Interviewer: The starting design is a nanobody against a bacterial DUF3820 family protein.

The target sequence is: MQENGLNPQLLKDLVKMQMPFGKYKGRILCDLPVSYLEWFDAKGYPDGKLGMLLQTMHVIKINGLEDLLKPLKR

The nanobody starts as: QVQLVESGGGLVQPGGRLRLSCAASGFTSPIKLMQWYRQSPGTERELVAAIIILSGLTDYGDSVKGRFTISRDNAKTTVYLEMNSLKPEDTATYYCSASTTRETYWGRGTQVTVSS

Predicted complex (target, then binder):
């Protein structure tokens, strides 16, 4: 069986999905500026999967956890 | 009043196991990240394990990968550290931390001693 078990899809989404709207439409979620993520944190995240991914990316950036993403970024 | 209360530490023989708990209470902002750190006298505090609360993503220090597991309860207010295959070098004070967006809070620590 696999090394990561159940969380690889979340990580894949962060490095592959594009922001679907707004100032950074088309930008890969993991490449969104921390200031933009902080704006969402203050005003509220979108509902659903996108909101969960943005919140997760914010936590990764402000706590220095980017090494989780390195194996998936080419 | 914000509190982080660790429990479950103690004395154990090499090869043994322990389960640490950290109960969070009194937070007025959402907890985003919970972590376990450890420190031995004369050394730097070292990351043991982390869990991102919303997504459940985990990370571990290299020296404990495959032996320790971080998890949280369904209420998302308590985290656990399952420690297996304990070695003398795991002897340390283990500290729980909880981070909101802007602040990090620390527990008082619990002692783990691995000795024959």
């Amino acid at each position: 069986m696999q090394e990561n078990g159940l969380n690889p899809q979340l990580l894949k989404d962060l490095v592959k999905m594009q922001m679907p709207f707004g100032k950074y439409k088309g930008r890969i979620l993991c490449d969104l500026p921390v200031s933009y993520l902080e704006w969402f944190d203050a005003k509220g995240y979108p509902d659903g999967k996108l909101g969960m991914l943005l919140q997760t990316m914010h936590v990764i950036k402000i706590n220095g956890l980017e090494d989780l993403l390195k194996p998936l970024k080419r | 009043q914000v509190q982080l209360v660790e429990s479950g530490g103690g004395l154990v023989q090499p090869g043994g196991r322990l389960r640490l708990s950290c109960a969070a209470s009194g937070f007025t902002s959402p907890i985003k990240l919970m972590q376990w750190y450890r420190q031995s006298p004369g050394t730097e505090r070292e990351l043991v394990a982390a869990i991102i609360i919303l997504s459940g993503l985990t990370d571990y220090g290299d020296s404990v990968k495959g032996r320790f597991t971080i998890s949280r309860d369904n209420a998302k207010t308590t985290v656990y550290l399952e420690m297996n295959s304990l070695k003398p070098e795991d002897t340390a004070t283990y500290y729980c931390s909880a981070s909101t967006t802007r602040e990090t809070y620390w527990g008082r620590g619990t002692q783990v001693t691995v000795s024959s």

How does it sit?

Designer: Mostly against helices. The structures and binding outcomes here are all computed predictions, not measurements, and numbering runs straight along each chain rather than following an antibody scheme. The binder's CDR2 lays I52, L54, L57 and D59 on a largely hydrophobic surface. In CDR1, K32 forms a salt bridge with target D41 and L33 rests on target N63. From CDR3, T101 hydrogen-bonds to that same D41.

Interviewer: The first mutant combines I52L and S55T. Binder I52 lies against target V59, I60 and L65, while S55 grazes target L10, M52 and T56. True or false: the pair would favor binding.

Designer: False; it is predicted to disfavor binding heavily, and no reliable pose emerges. Both changes look mild, but moving a branch or adding a methyl can spoil a close fit. Either could be responsible. The starting design remains the current lead.

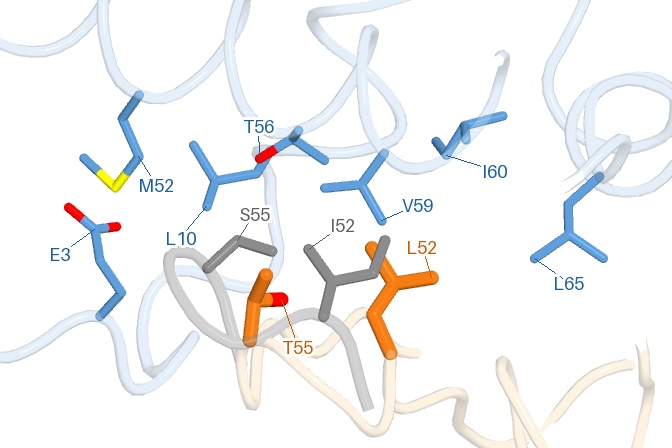
I52L and S55T near target M52, T56, V59, I60 and L65, with old side chains gray, new ones orange and target residues blue. Dashes in these pictures mark polar contacts in a single prediction; only those that persist from model to model count as bonds in the text.

Interviewer: After I52F alone, which puts a ring where isoleucine meets target V59, I60 and L65, does the binder bind more or less avidly?

Designer: Far less avidly, the prediction says, with no settled placement on the target. Phenylalanine is hydrophobic too, so I suspect the trouble is its broad, rigid shape. We keep isoleucine.

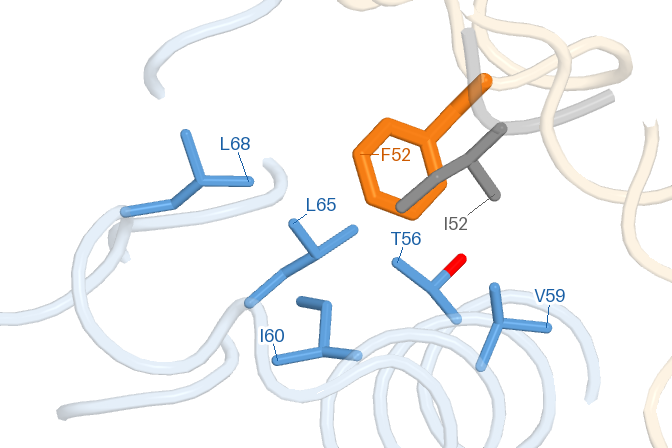
I52F beside target V59, I60 and L65.

Interviewer: Binder T58 only brushes target N7 and L68, and D59 lies on L68. Suppose someone swapped in T58S and D59W. Would that be an upgrade?

Designer: Yes, a predicted upgrade, and this mutant becomes the current lead. S58 makes a backbone hydrogen bond to target N7, and W59 covers target L65 as well as L68. Binder S55 now rests on target M52 and hydrogen-bonds to T56, while I52 loses its contact with L65. An aromatic ring plausibly suits two leucines better than a carboxylate does, though this mutant cannot separate the two changes.

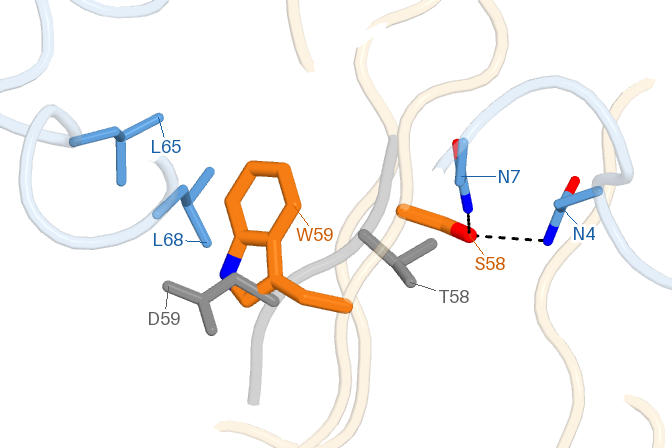
T58S and D59W with target N7, L65 and L68.

Interviewer: Take that S55, nestled against target M52 and T56 with its hydrogen bond. Is the S55L mutant a stronger binder than the current lead?

Designer: No, it is modelled as much weaker, without a dependable pose. Leucine has no hydroxyl to offer T56 and probably needs more room than the site allows. Serine stays.

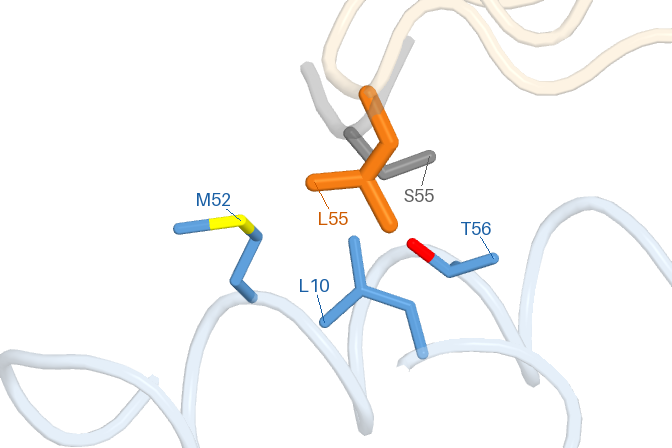
S55L among target L10, M52 and T56.

Interviewer: Binder L57 leans on target N7, L10 and L11. Pick the word for the L57A mutant's binding: stronger or weaker?

Designer: Weaker, by a wide predicted margin, and the complex no longer takes a clear shape. Alanine's methyl presumably cannot reach across the two target leucines to bury them. We keep L57.

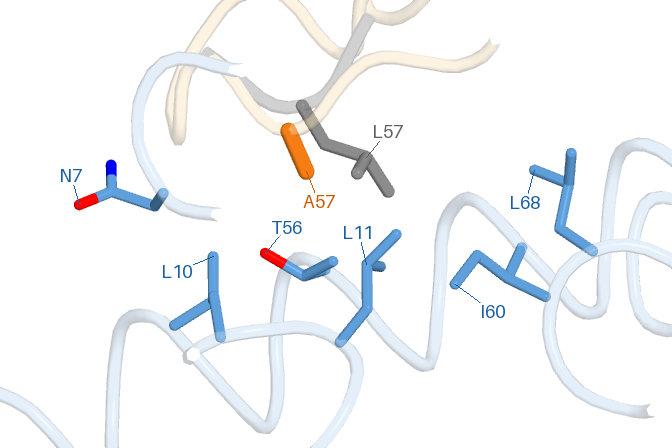
L57A facing target N7, L10 and L11.

Interviewer: Binder K32 pairs with target D41 and lies along V59. Predict the consequence of K32V for target engagement.

Designer: Probably much weaker engagement, with no trustworthy pose. Valine is short and uncharged, so the lost salt bridge is a likely cause. The current lead stands.

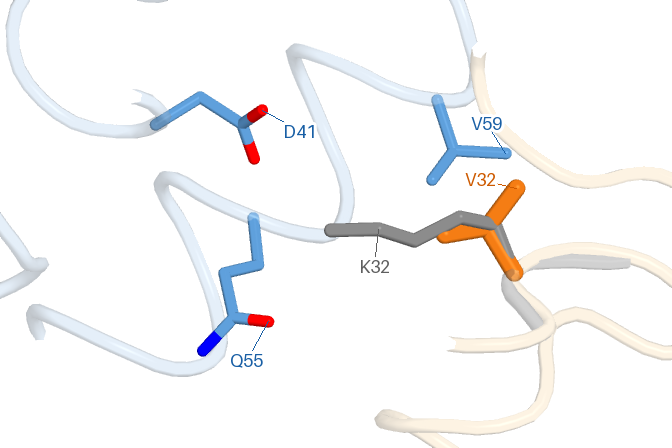
K32V laid onto the earlier design's pose, near target D41, Q55 and V59.

Interviewer: K32R replaces the same lysine, with its contacts to target D41 and V59. True or false: it would favor binding relative to the current lead.

Designer: True, according to the prediction. Arginine preserves both contacts and also lies against target Q55. Its longer reach and flat charged tip seem to cover more surface while still satisfying the aspartate. This is now the current lead.

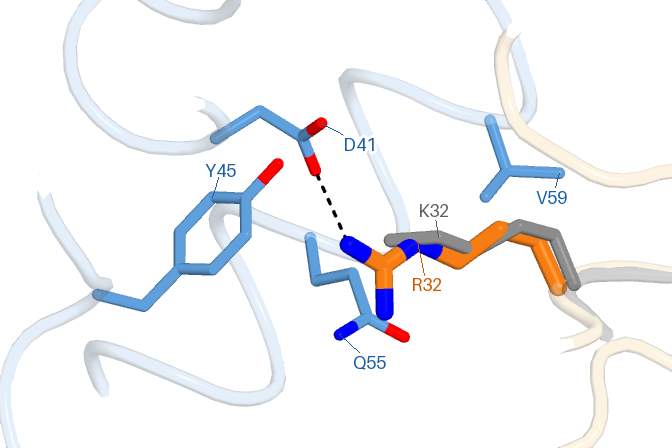
K32R with target D41, Q55 and V59.

Interviewer: Binder L54 sits on target M52 and Q55. After L54V, does it bind more or less avidly?

Designer: More avidly, as modelled, so valine joins the current lead. It touches the same two residues, and the gains appear elsewhere: binder R32 hydrogen-bonds to target Q55, and binder I52 meets target T56. A shorter side chain may let its neighbors settle closer.

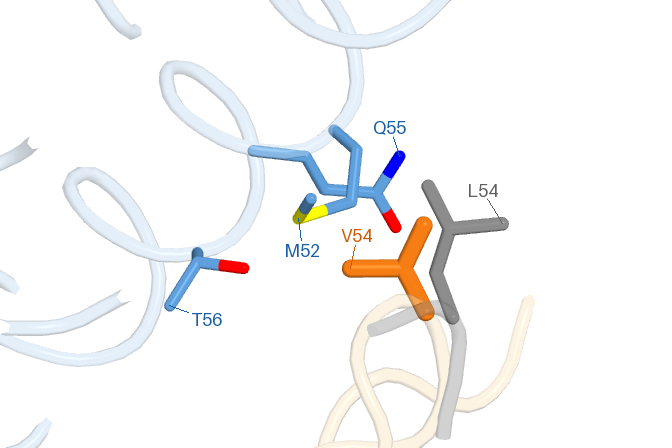
L54V next to target M52, Q55 and T56.

Interviewer: Binder S55 touches target M52 and hydrogen-bonds to T56, and binder T101 hydrogen-bonds to target D41. Would swapping in S55R and T101P be an upgrade?

Designer: No, a steep predicted downgrade, with no convincing pose, so neither is kept. Arginine may crowd the serine's site, while proline removes a hydroxyl and constrains the CDR3 backbone. I cannot divide the blame.

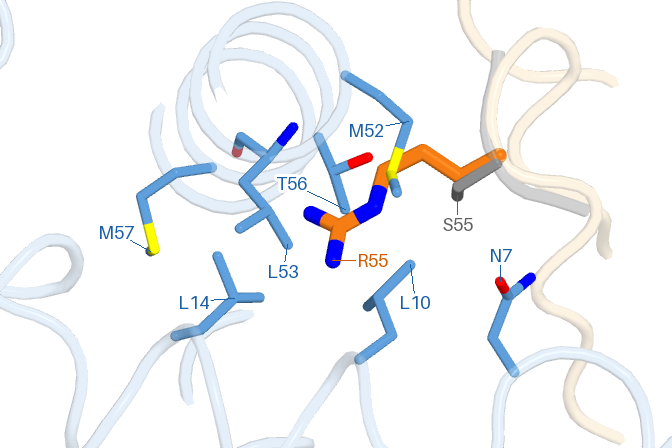
S55R laid onto the earlier design's pose, near target L10, M52 and T56.

Interviewer: Now L33W with S58R. Binder L33 rests on target N63, and S58 at this point just skims target L6. Is this mutant stronger than the current lead?

Designer: No, it is expected to be far weaker, and its placement is unresolved. Both changes add considerable bulk, and either might obstruct the approach. The current lead is unchanged.

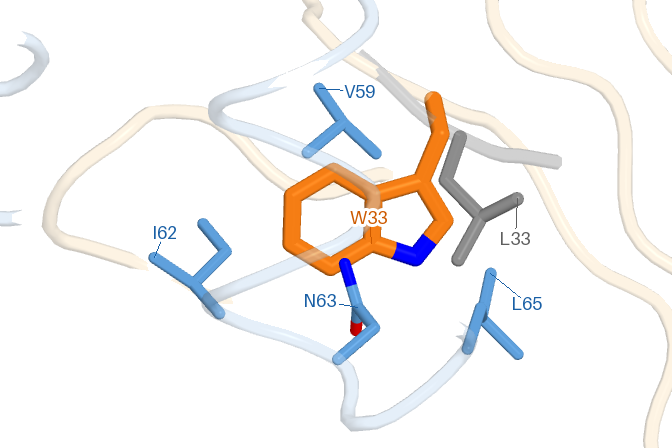
L33W near target V59, I62, N63 and L65.

Interviewer: In the current lead, I52 contacts target T56 and V59. Pick the word for I52M: stronger or weaker?

Designer: Much weaker in the prediction, again lacking a firm pose. Flexible methionine fares poorly, as phenylalanine did, and as leucine did in a pair. I infer that the site prefers isoleucine's compact shape, branched next to the backbone, so it stays.

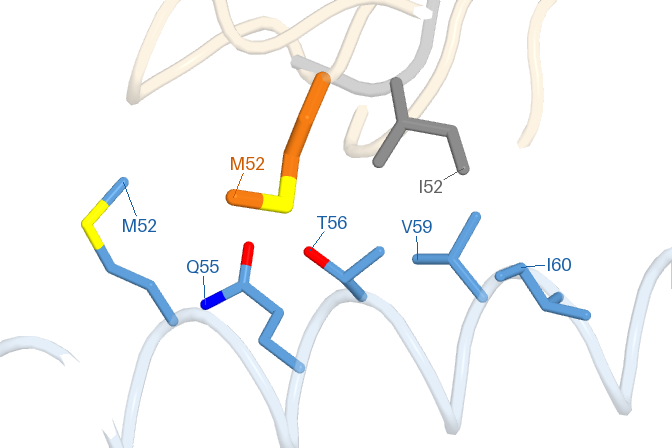
I52M beside target T56, V59 and I60.

Interviewer: Binder S58 only skims target L6, and binder E103 has no lasting target contact. Predict the consequence of S58T with E103D.

Designer: Probably no change in engagement. T58 hydrogen-bonds to target N7, including through the backbone, while D103 stays clear of the target. Binder L33 picks up target V59 and L65, and binder I52 picks up I60. Those additions bring no evident benefit, and the current lead holds.

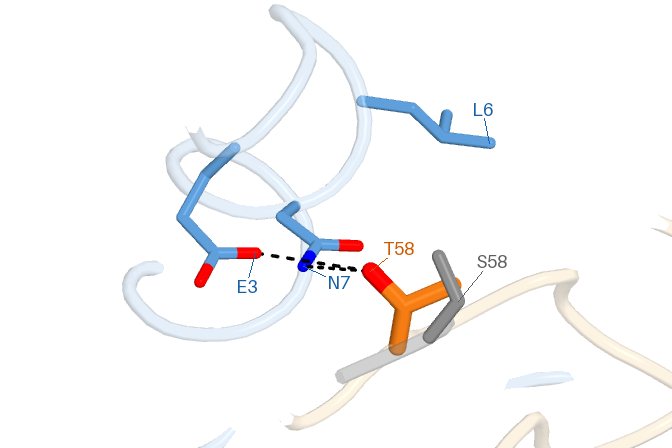
S58T with target E3, L6 and N7.

Interviewer: Binder L33 meets target N63, and W59 covers target L65 and L68. True or false: L33H with W59F would favor binding.

Designer: False; the computed binding is far poorer, with no credible pose. Histidine puts a polar ring in place of a leucine, and phenylalanine offers less surface than tryptophan. Either or both could matter, and neither is carried forward.

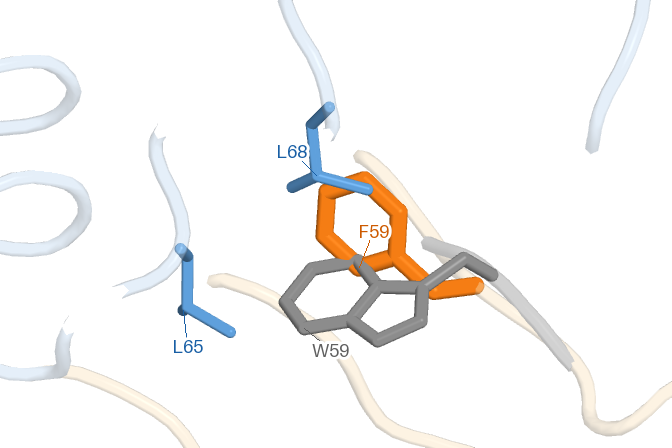
W59F laid onto the earlier design's pose, by target L65 and L68.

Interviewer: What about S58T alone, replacing the serine that grazes target L6? Does the binder bind more or less avidly?

Designer: Apparently neither; predicted binding looks unchanged, so we keep serine. The hydrogen bonds to target N7 appear again, binder S55 adds packing with target L10 and T56, and binder L57 with N7. Since restoring the original threonine makes so little difference, D59W probably supplied the earlier paired gain, although the background has changed since.

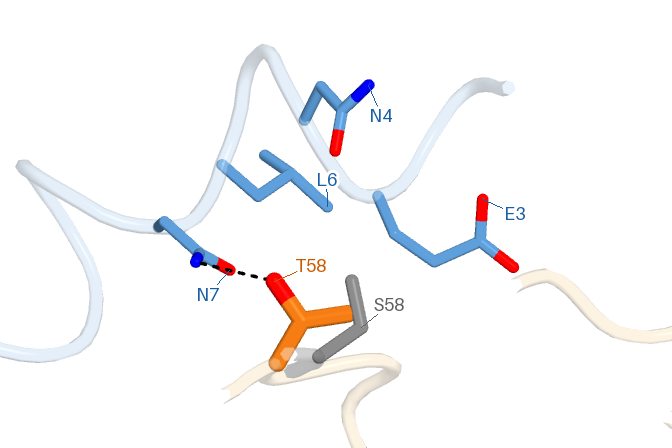
S58T near target N4, L6 and N7.

Interviewer: Suppose someone swapped in only E103D, where the binder's glutamate has no steady partner on the target. Would that be an upgrade?

Designer: No, more of a wash in the prediction. Aspartate finds no partner either, and shortening an acid outside the interface presumably alters little. The current lead keeps E103.

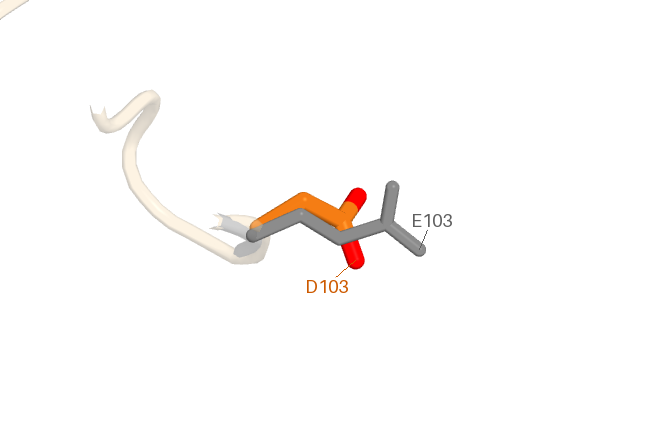
E103D, with no target residue close enough to draw.

Interviewer: Binder R32 has its salt bridge to target D41, a hydrogen bond to Q55, and packing against Q55 and V59. Is the R32A mutant stronger than the current lead?

Designer: No, it is predicted to be weaker, so arginine stays. Alanine retains only a faint touch on target V59. Binder V54 loses target M52, and binder T101 loses its bond to D41 while gaining contact with target I62. The long, positive side chain seems to steady the contacts around it. The contacts don't explain why alanine retains a pose when valine, in an earlier background, did not.

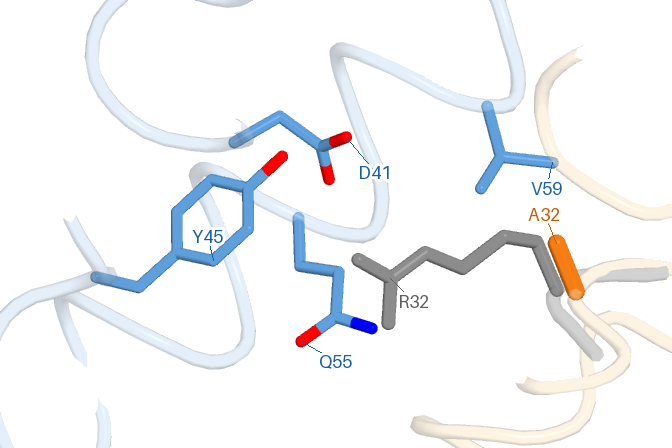
R32A facing target D41, Q55 and V59.

Interviewer: Which design comes out best overall?

Designer: The current lead, carrying K32R, L54V, T58S and D59W. It is predicted to bind far better than the start, with a confidently modelled interface.

Its sequence is: QVQLVESGGGLVQPGGRLRLSCAASGFTSPIRLMQWYRQSPGTERELVAAIIIVSGLSWYGDSVKGRFTISRDNAKTTVYLEMNSLKPEDTATYYCSASTTRETYWGRGTQVTVSS

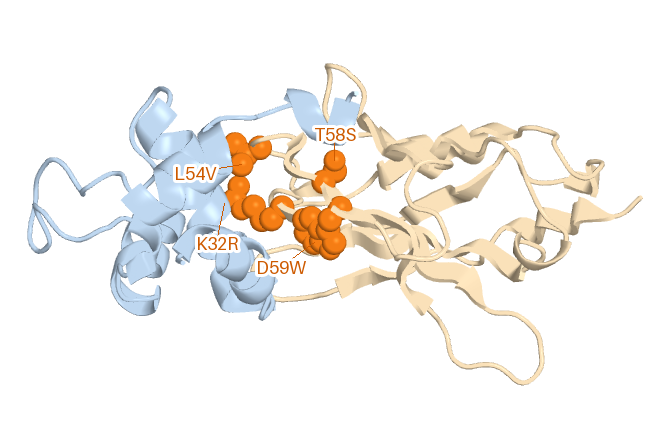
The whole final complex, with the target pale blue, the binder pale orange and side chains that differ from the start as orange spheres.

Interviewer: So what does this target want from a binder?

Designer: The predictions favor a long, positive side chain at binder position 32, arginine over lysine, to pair with target D41 and reach Q55 and V59. Along CDR2 they favor closely fitted hydrophobic residues: isoleucine at 52 against target T56 and V59, valine at 54 on M52 and Q55, leucine at 57 over L10 and L11, and tryptophan at 59 across L65 and L68. Among these, a small serine at 55 hydrogen-bonds to target T56.

Binder L33 on target N63 and T101 on target D41 complete the interface, though neither is tested alone. Position 58 accepts serine or threonine, and 103 either acid. The predictions argue against short, neutral residues at 32, reshaping I52, adding bulk at 55 and trimming L57 to alanine.